Student: The target is adenylate kinase: MTLNIVMLGPPGAGKGTQGERLAREYGVPRIATGDILREAVVARTELGCLAKATMEAGQLVGDEVMIAIVKGRLLQADTRQGFVLDGFPRTVRQAEALDALVSARGVLTILHIVVPLDELARRVASRRICGQCGTTAGPLAPPDAVCVVCGGALVQRTDDSVEIVRKRLRVFERETAPLVQYYQRRPTFFEIDGNQLPDRVSAAMRSAVGAASEVGSAATRTPHRRTADRR

The starting minibinder is: MTEEEREREENIYWEFAEEFEFYVELDGVDDEEEVERQRKYLEEVIEFRVKDEENKEDLKERLRERIEEIIQEAQF

Here is the predicted structure of the unmutated complex.
Amino acid sequence: MTLNIVMLGPPGAGKGTQGERLAREYGVPRIATGDILREAVVARTELGCLAKATMEAGQLVGDEVMIAIVKGRLLQADTRQGFVLDGFPRTVRQAEALDALVSARGVLTILHIVVPLDELARRVASRRICGQCGTTAGPLAPPDAVCVVCGGALVQRTDDSVEIVRKRLRVFERETAPLVQYYQRRPTFFEIDGNQLPDRVSAAMRSAVGAASEVGSAATRTPHRRTADRR
Amino acid sequence: MTEEEREREENIYWEFAEEFEFYVELDGVDDEEEVERQRKYLEEVIEFRVKDEENKEDLKERLRERIEEIIQEAQF
Repeated sequence: MTLNIVMLGPPGAGKGTQGERLAREYGVPRIATGDILREAVVARTELGCLAKATMEAGQLVGDEVMIAIVKGRLLQADTRQGFVLDGFPRTVRQAEALDALVSARGVLTILHIVVPLDELARRVASRRICGQCGTTAGPLAPPDAVCVVCGGALVQRTDDSVEIVRKRLRVFERETAPLVQYYQRRPTFFEIDGNQLPDRVSAAMRSAVGAASEVGSAATRTPHRRTADRR
Repeated sequence: MTEEEREREENIYWEFAEEFEFYVELDGVDDEEEVERQRKYLEEVIEFRVKDEENKEDLKERLRERIEEIIQEAQF
């Protein structure tokens, strides 16, 4: 069975980490657009050189370049059993191109990790920064830690800095809505509760992948095909 | 190495990776001095999180590799 997965989710939802974990569990490559862009730049392909120039100008790589780079990546042999795509598609134009690319390869499953925006903002608010040098410490830092850069005291972030993150999250949500609308009616579109411990999120994603397999199997279980698997 | 030790080290890896990804995606990685400060900070945190693990040197290397992947993805 070919396992073709697209990861969707806001920044801070754990999309990349969960995608890596899922790809490892199913033995398929995780294809992150940042990685394939970097690889194309290092290899000095025509598309890599164009993307490099675009990024050096401070601009986002356009749909046609991204589609071409992803198409090239999906032609590689390691994707024959499937893939986990992360960071592509980001637009409906890219989503339409992906559908065309995989139309003969099997079902495309969409895993949309959802975390309430207030929860993401609360997690940002819990992070501390060094009052002396400004270095950010994460929730991984022990409560009694000091800044590992300069030894300064770690202090709580301001309400203004949390509101900036909240505004950014609203923009991402609004810009992603057309893509979600494009995918949301598919029988292989699943929303995953991302407001859980990583193991629970991973288990929910495995459950969704199992359900996607059942959708494909149910489509082939007509009454006249009860026992024959002639393929 | 026992299955319990392997599972604990995997949990350290995935929890750390998700937390660092959260940092990078919400704070951005848009200037080289901030990227370098984050790398230095996280090296100390890695040492702390893995200090009691049987395969700590391998786990540290896996974490360093993941950190670099996350930073590079965020810059694109």

All structures and binding outcomes here are computed, not measured.

The first step is E21Q with E25I. Binder Glu21 hydrogen-bonds to the target backbone at Gly16 and Thr17, as binder Glu25 does at Gly12. Does this tend to improve or spoil binding?

Tutor: It spoils predicted binding badly, leaving no reliable pose. Backbone amides suit negative charges, so losing the acids may remove an anchor, though neither swap is tested alone.

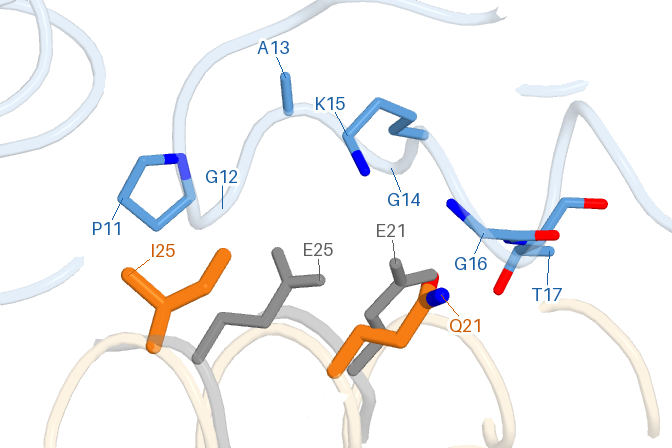
E21Q and E25I on the earlier pose, with old side chains gray, new ones orange and target Pro11 through Thr17 blue. Here and below, any dashes link polar atoms that lie close in one sampled model; the text counts only contacts that most of the models share.

Student: Next come E18Y and E25D. Binder Glu18 rests against target Thr17 and Pro198, and Glu25 against target Pro11. Is recognition compromised?

Tutor: No, predicted recognition improves, making this the current lead. Tyr18 keeps those contacts and hydrogen-bonds to target Gln18, while Asp25 retains the bond to target Gly12. A broader ring, a shorter acid or both may help helix 1 fit.

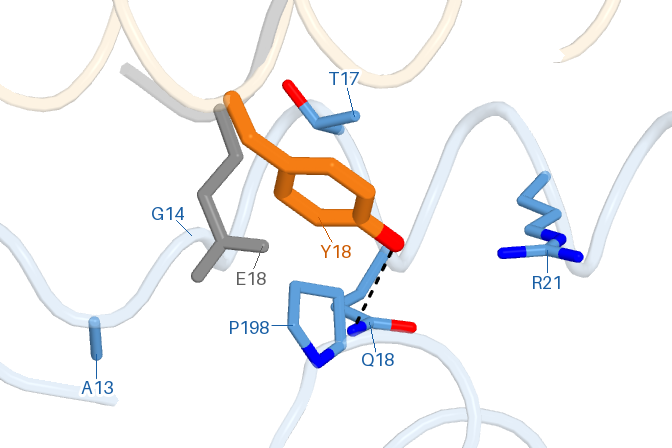
E18Y beside target Thr17, Gln18 and Pro198.

Student: Binder Asp27 forms salt bridges with target Arg127 and Arg157, and the binder's terminal Phe76 lies against target Gly34, Leu37 and Met55. What is expected of D27G with F76Y?

Tutor: Likely comparable binding, so the lead stays. Gly27 only grazes target Arg168, while Tyr76 keeps the old ring's contacts. The bridges may be dispensable here, or their loss offset elsewhere.

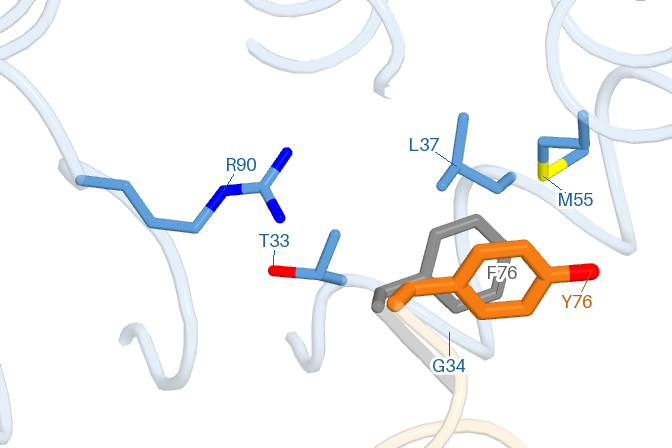
F76Y beside target Gly34, Leu37 and Met55.

Student: F76Y returns with Q38E and E69K. Binder Gln38 skims target Thr136, Gly138 and Pro139; Glu69, on binder helix 3, sits near target Glu20 and Asp35. Gain or loss?

Tutor: A predicted gain, and all three carry forward. Glu38 has no steady partner, Lys69 brushes those two acids, and Tyr76 meets target Gly34, Arg38 and Met55. Relief of charge repulsion at position 69 is plausible, though not isolated.

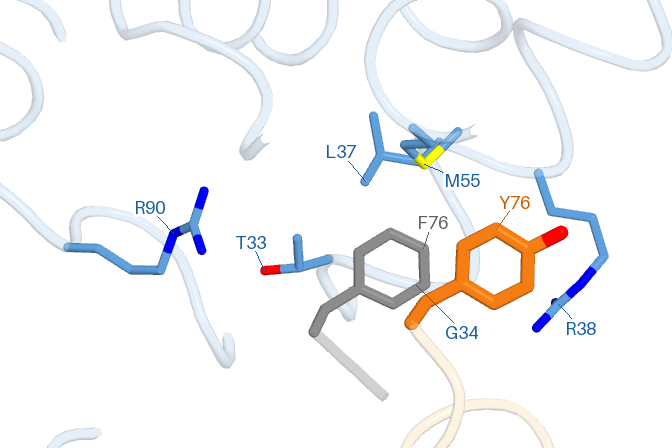
F76Y among target Gly34, Arg38 and Met55.

Student: Binder Phe22 contacts target Gly12, Arg123, Val124 and Arg127, Gly28 in the binder's loop has no steady partner, and Val45 grazes target Val148. Do F22T, G28E and V45A improve or spoil binding?

Tutor: They improve it in the model, giving a new lead with a shifted pose. Thr22 touches only target Gly12, Glu28 forms a salt bridge with target Arg168, and Ala45 meets target Leu140. Binder Tyr18 now bonds to target Arg123. Smaller side chains may let the binder reseat, and the new bridge may help.

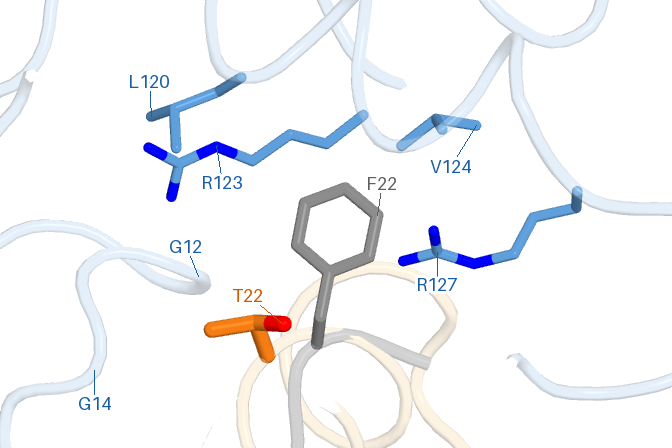
F22T near target Gly12, Arg123, Val124 and Arg127.

Student: Binder Tyr13 bonds to target Arg24, Asp25 to the target's Gly12 backbone, and Glu73 pairs with target Arg30. Do Y13W, D25N and E73Y compromise recognition?

Tutor: Yes, severely: the prediction no longer places the binder with confidence. Each swap alters a group that makes a polar contact, so any could be responsible.

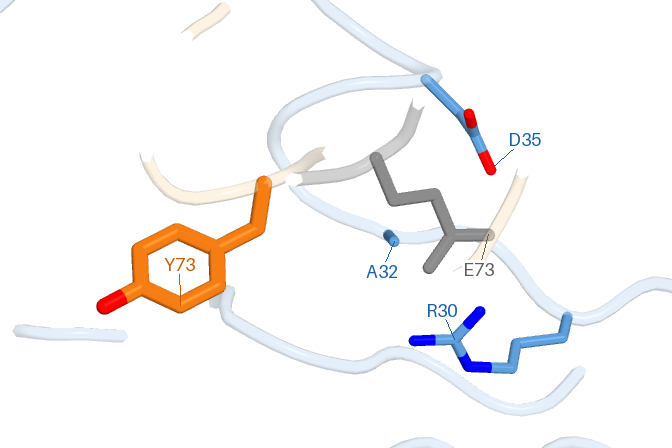
E73Y with target Arg30, Ala32 and Asp35.

Student: Binder Trp14 spreads over target Thr17, Glu20, Arg21 and Arg24, while Asp25 holds target Pro11 and Gly12. How should W14Y with D25E compare with the current lead?

Tutor: Binding is expected to be greatly impaired. Tyr14 bonds to the target's Arg21 backbone but loses target Glu20 and Arg24; Glu25 keeps the same partners. The smaller ring may cover too little, or the longer acid may displace the helix.

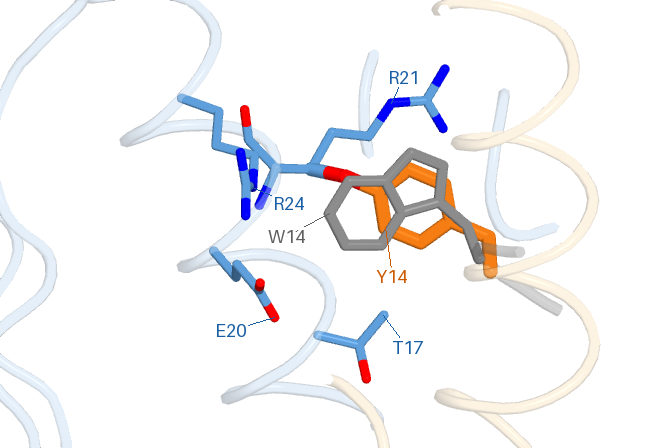
W14Y against target Thr17, Glu20, Arg21 and Arg24.

Student: Binder Glu28 pairs with target Arg168, and Gln72 just reaches target Arg38. Is E28H with Q72D a gain or a loss?

Tutor: A predicted loss. His28 offers target Arg168 a hydrogen bond in place of the salt bridge. Asp72 pairs with target Arg38 but approaches target Asp35, so repulsion may offset that attraction.

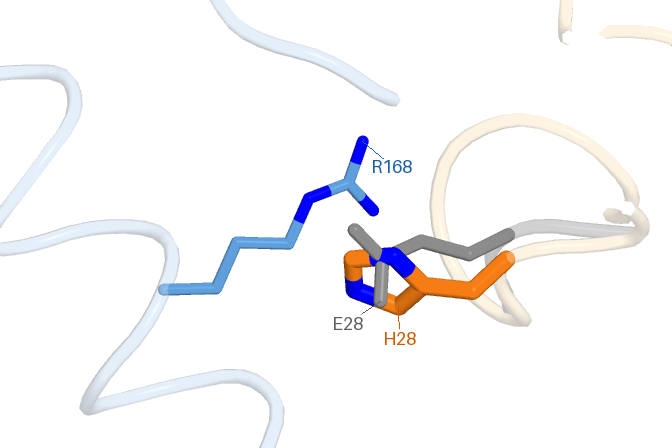
E28H beside target Arg168.

Student: Binder Leu26 nestles among target Pro11, Gly12, Leu120, Arg123, Val124 and Leu169, while Phe48 lies on target Pro142 and Pro143. Do L26E and F48K help or spoil binding?

Tutor: They tend to spoil it in the model. Glu26 finds no stable contact, probably because a charge suits that largely greasy pocket poorly. Lys48 gains a salt bridge to target Asp144, apparently too little to compensate.

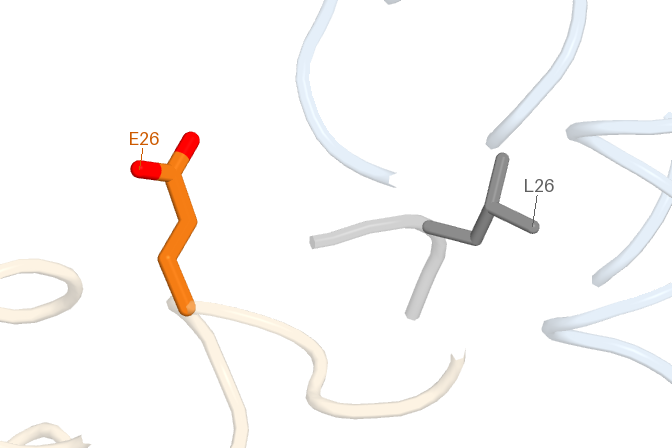
L26E, with the old binder laid onto the new pose.

Student: Binder Trp14 covers the target helix around Arg21 and Arg24, and Glu19 brushes target Pro139. Does W14K with E19V compromise recognition?

Tutor: Yes, predicted recognition falls sharply, and no dependable pose emerges. Replacing a broad ring with a positive charge beside two arginines is a likely cause, although E19V could contribute.

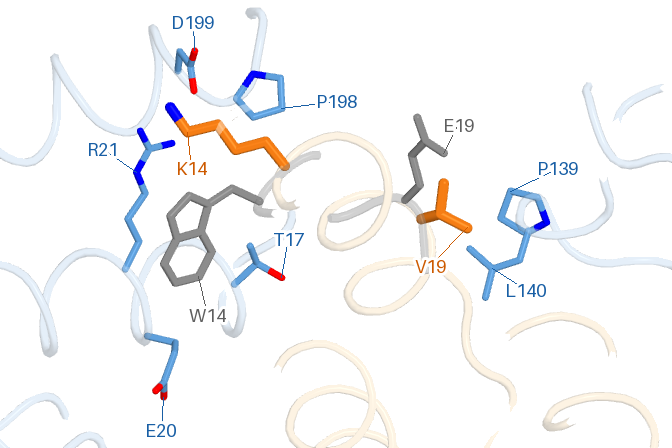
W14K and E19V on the earlier pose, near target Thr17, Arg21, Pro139 and Leu140.

Student: Binder Leu26 fills its pocket, Asp27 pairs with target Arg127, and Lys69 now pairs with target Asp35. What is the expected outcome of L26S, D27Q and K69R?

Tutor: Likely far poorer binding than the current lead. Ser26 hydrogen-bonds to target Arg127, Gln27's backbone bonds to target Arg168, and Arg69 keeps its bridge. The new bonds probably cannot replace the pocket contacts and Asp27's charge pair.

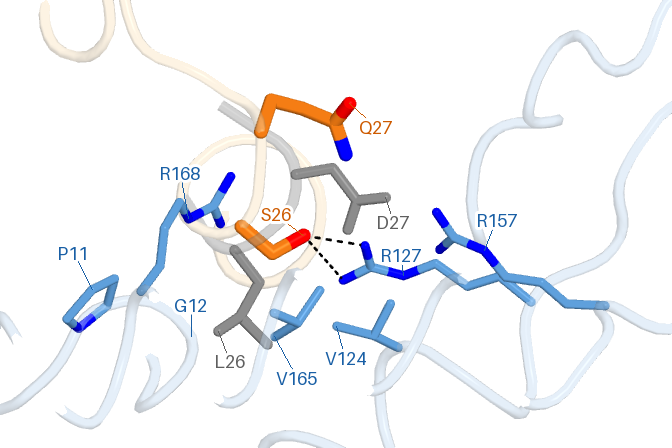
L26S and D27Q near target Val124, Arg127 and Arg168.

Student: Binder Tyr18 bonds to target Arg123, Leu26 occupies the pocket, and Glu38 now bonds to the target's Gly138 backbone. Are Y18F, L26M and E38R a gain or a loss?

Tutor: A large predicted loss. Phe18 and Arg38 give up those hydrogen bonds. Met26 stays in the pocket but misses target Pro11, Leu120 and Arg123. Both lost bonds and altered shape may matter.

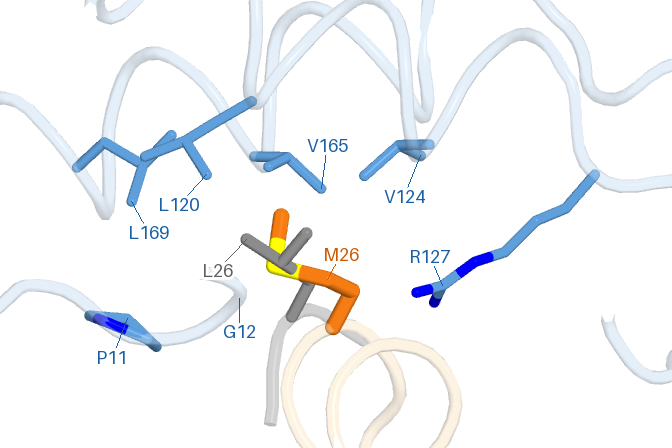
L26M among target Val124, Arg127, Val165 and Leu169.

Student: Binder Asn11 skims target Asp199, Leu26 reaches target Leu120, and Arg66 pairs with target Glu20. Do N11S, L26F and R66H improve or spoil binding?

Tutor: They spoil modelled binding considerably. Ser11 bonds to target Asp199, but Phe26 loses target Leu120 and Arg123, and His66 forms no salt bridge. Binder Glu28 also loses its bridge, perhaps because the bulky ring disturbs the nearby loop.

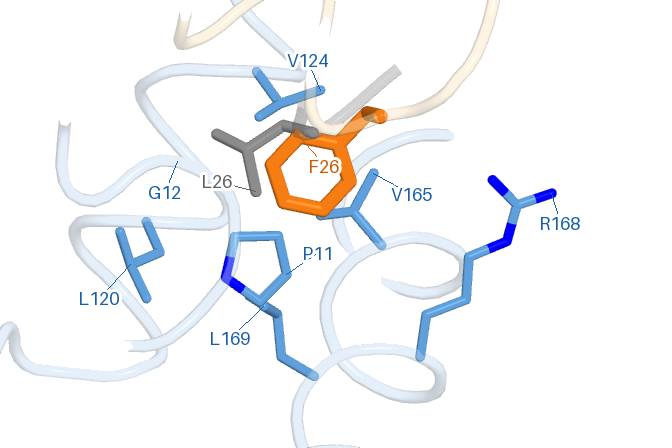
L26F among target Pro11, Val124, Val165 and Leu169.

Student: Arg37, on binder helix 2, touches target Thr135 and Val149 and bonds to the target's Thr136 backbone. Lys69 pairs with target Asp35. Does R37V with K69Y compromise recognition?

Tutor: No, predicted recognition is about unchanged, and the lead stays. Val37 retains only target Thr135, while Tyr69 hydrogen-bonds to target Arg30 and Asp35. Neither positive charge seems essential, though opposing effects could cancel.

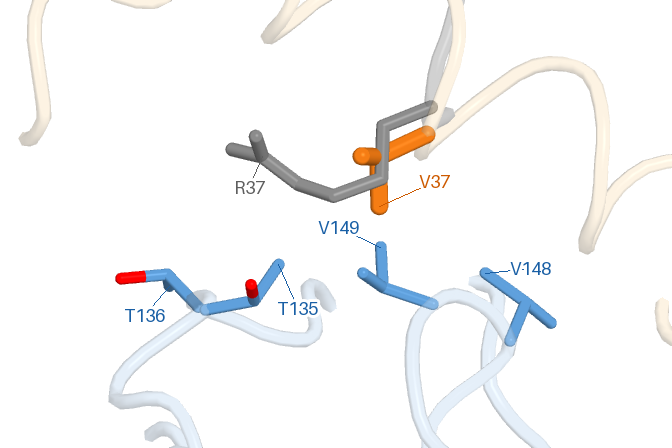
R37V beside target Thr135, Thr136 and Val149.

Student: Binder Leu26 sits in its pocket, and Ala45 against target Leu140. How should L26F with A45S compare?

Tutor: Expected binding is much impaired. Ser45 adds a bond to the target's Leu140 backbone, but Phe26 again misses target Leu120 and Arg123. That repetition suggests a poor fit for the ring, although it never appears alone.

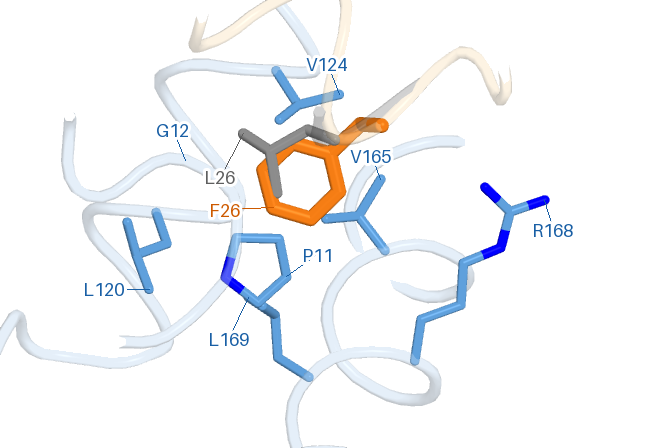
L26F near target Pro11, Leu120, Val124 and Leu169.

Student: Binder Phe16 touches target Leu140, Arg37 bonds to target Thr136, and Phe48 covers target Pro142 and Pro143. Are F16Y, R37I and F48Y a gain or a loss?

Tutor: A large computed loss. Both tyrosines keep the old partners, and Tyr16 adds target Pro139. Ile37 loses the backbone bond, but so does Val37 without an evident penalty. The contacts do not explain this drop.

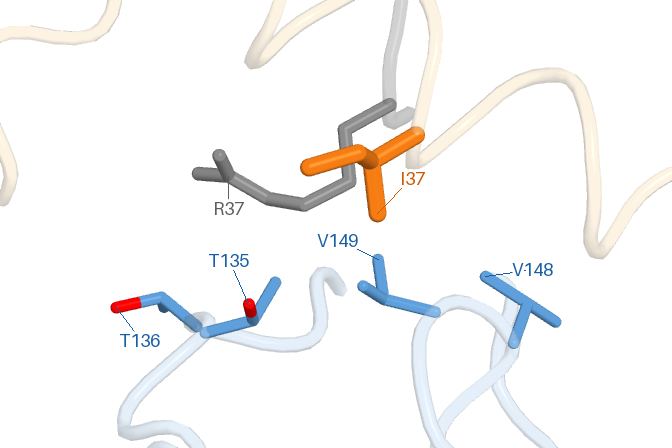
R37I beside target Thr135, Thr136 and Val149.

Student: Binder Glu44 rests on target Pro142, and Lys69 pairs with target Asp35. Does E44Q with K69Y improve or spoil binding?

Tutor: Seemingly neither in the prediction, so neither swap is kept. Gln44 preserves its contact, and Tyr69 again bonds to target Arg30 and Asp35, possibly standing in for the salt bridge.

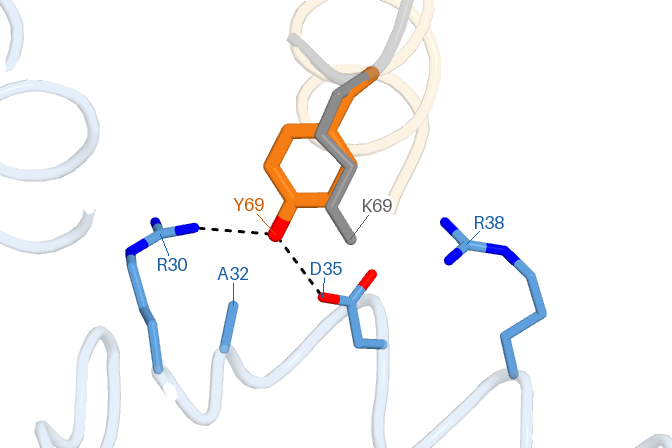
K69Y near target Arg30, Asp35 and Arg38.

Student: Which design comes out best?

Tutor: The lead from the fifth step, predicted to bind far better than the start. It carries E18Y, F22T, E25D, G28E, Q38E, V45A, E69K and F76Y: MTEEEREREENIYWEFAYEFETYVDLDEVDDEEEVERERKYLEEAIEFRVKDEENKEDLKERLRERIEKIIQEAQY

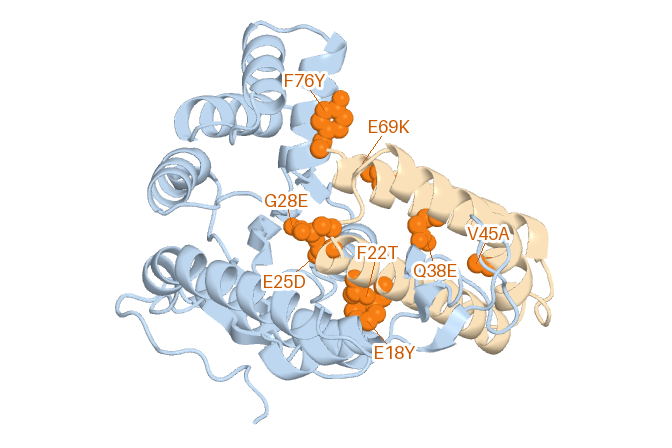
The final complex, with the target pale blue, the binder pale orange and changed side chains as orange spheres.

Student: What does this target want from a binder?

Tutor: The swaps come in groups, so individual roles are inferred, but the predictions favor an interface built on binder helix 1. Acids at 21 and 25 meet the backbone of the target's glycine-rich stretch, tryptophan at 14 covers the adjoining helix, and tyrosine at 18 offers both a ring and a hydrogen bond. Leucine at 26 fits the greasy pocket; every variant replacing it fares worse.

They also favor small residues at binder positions 22 and 45 together with an acid at 28 facing target Arg168. At binder position 69, lysine or tyrosine suits target Asp35. Avoid neutralizing the backbone-binding acids, shrinking the ring at 14, changing the shape or polarity at 26, and placing acids beside target Asp35.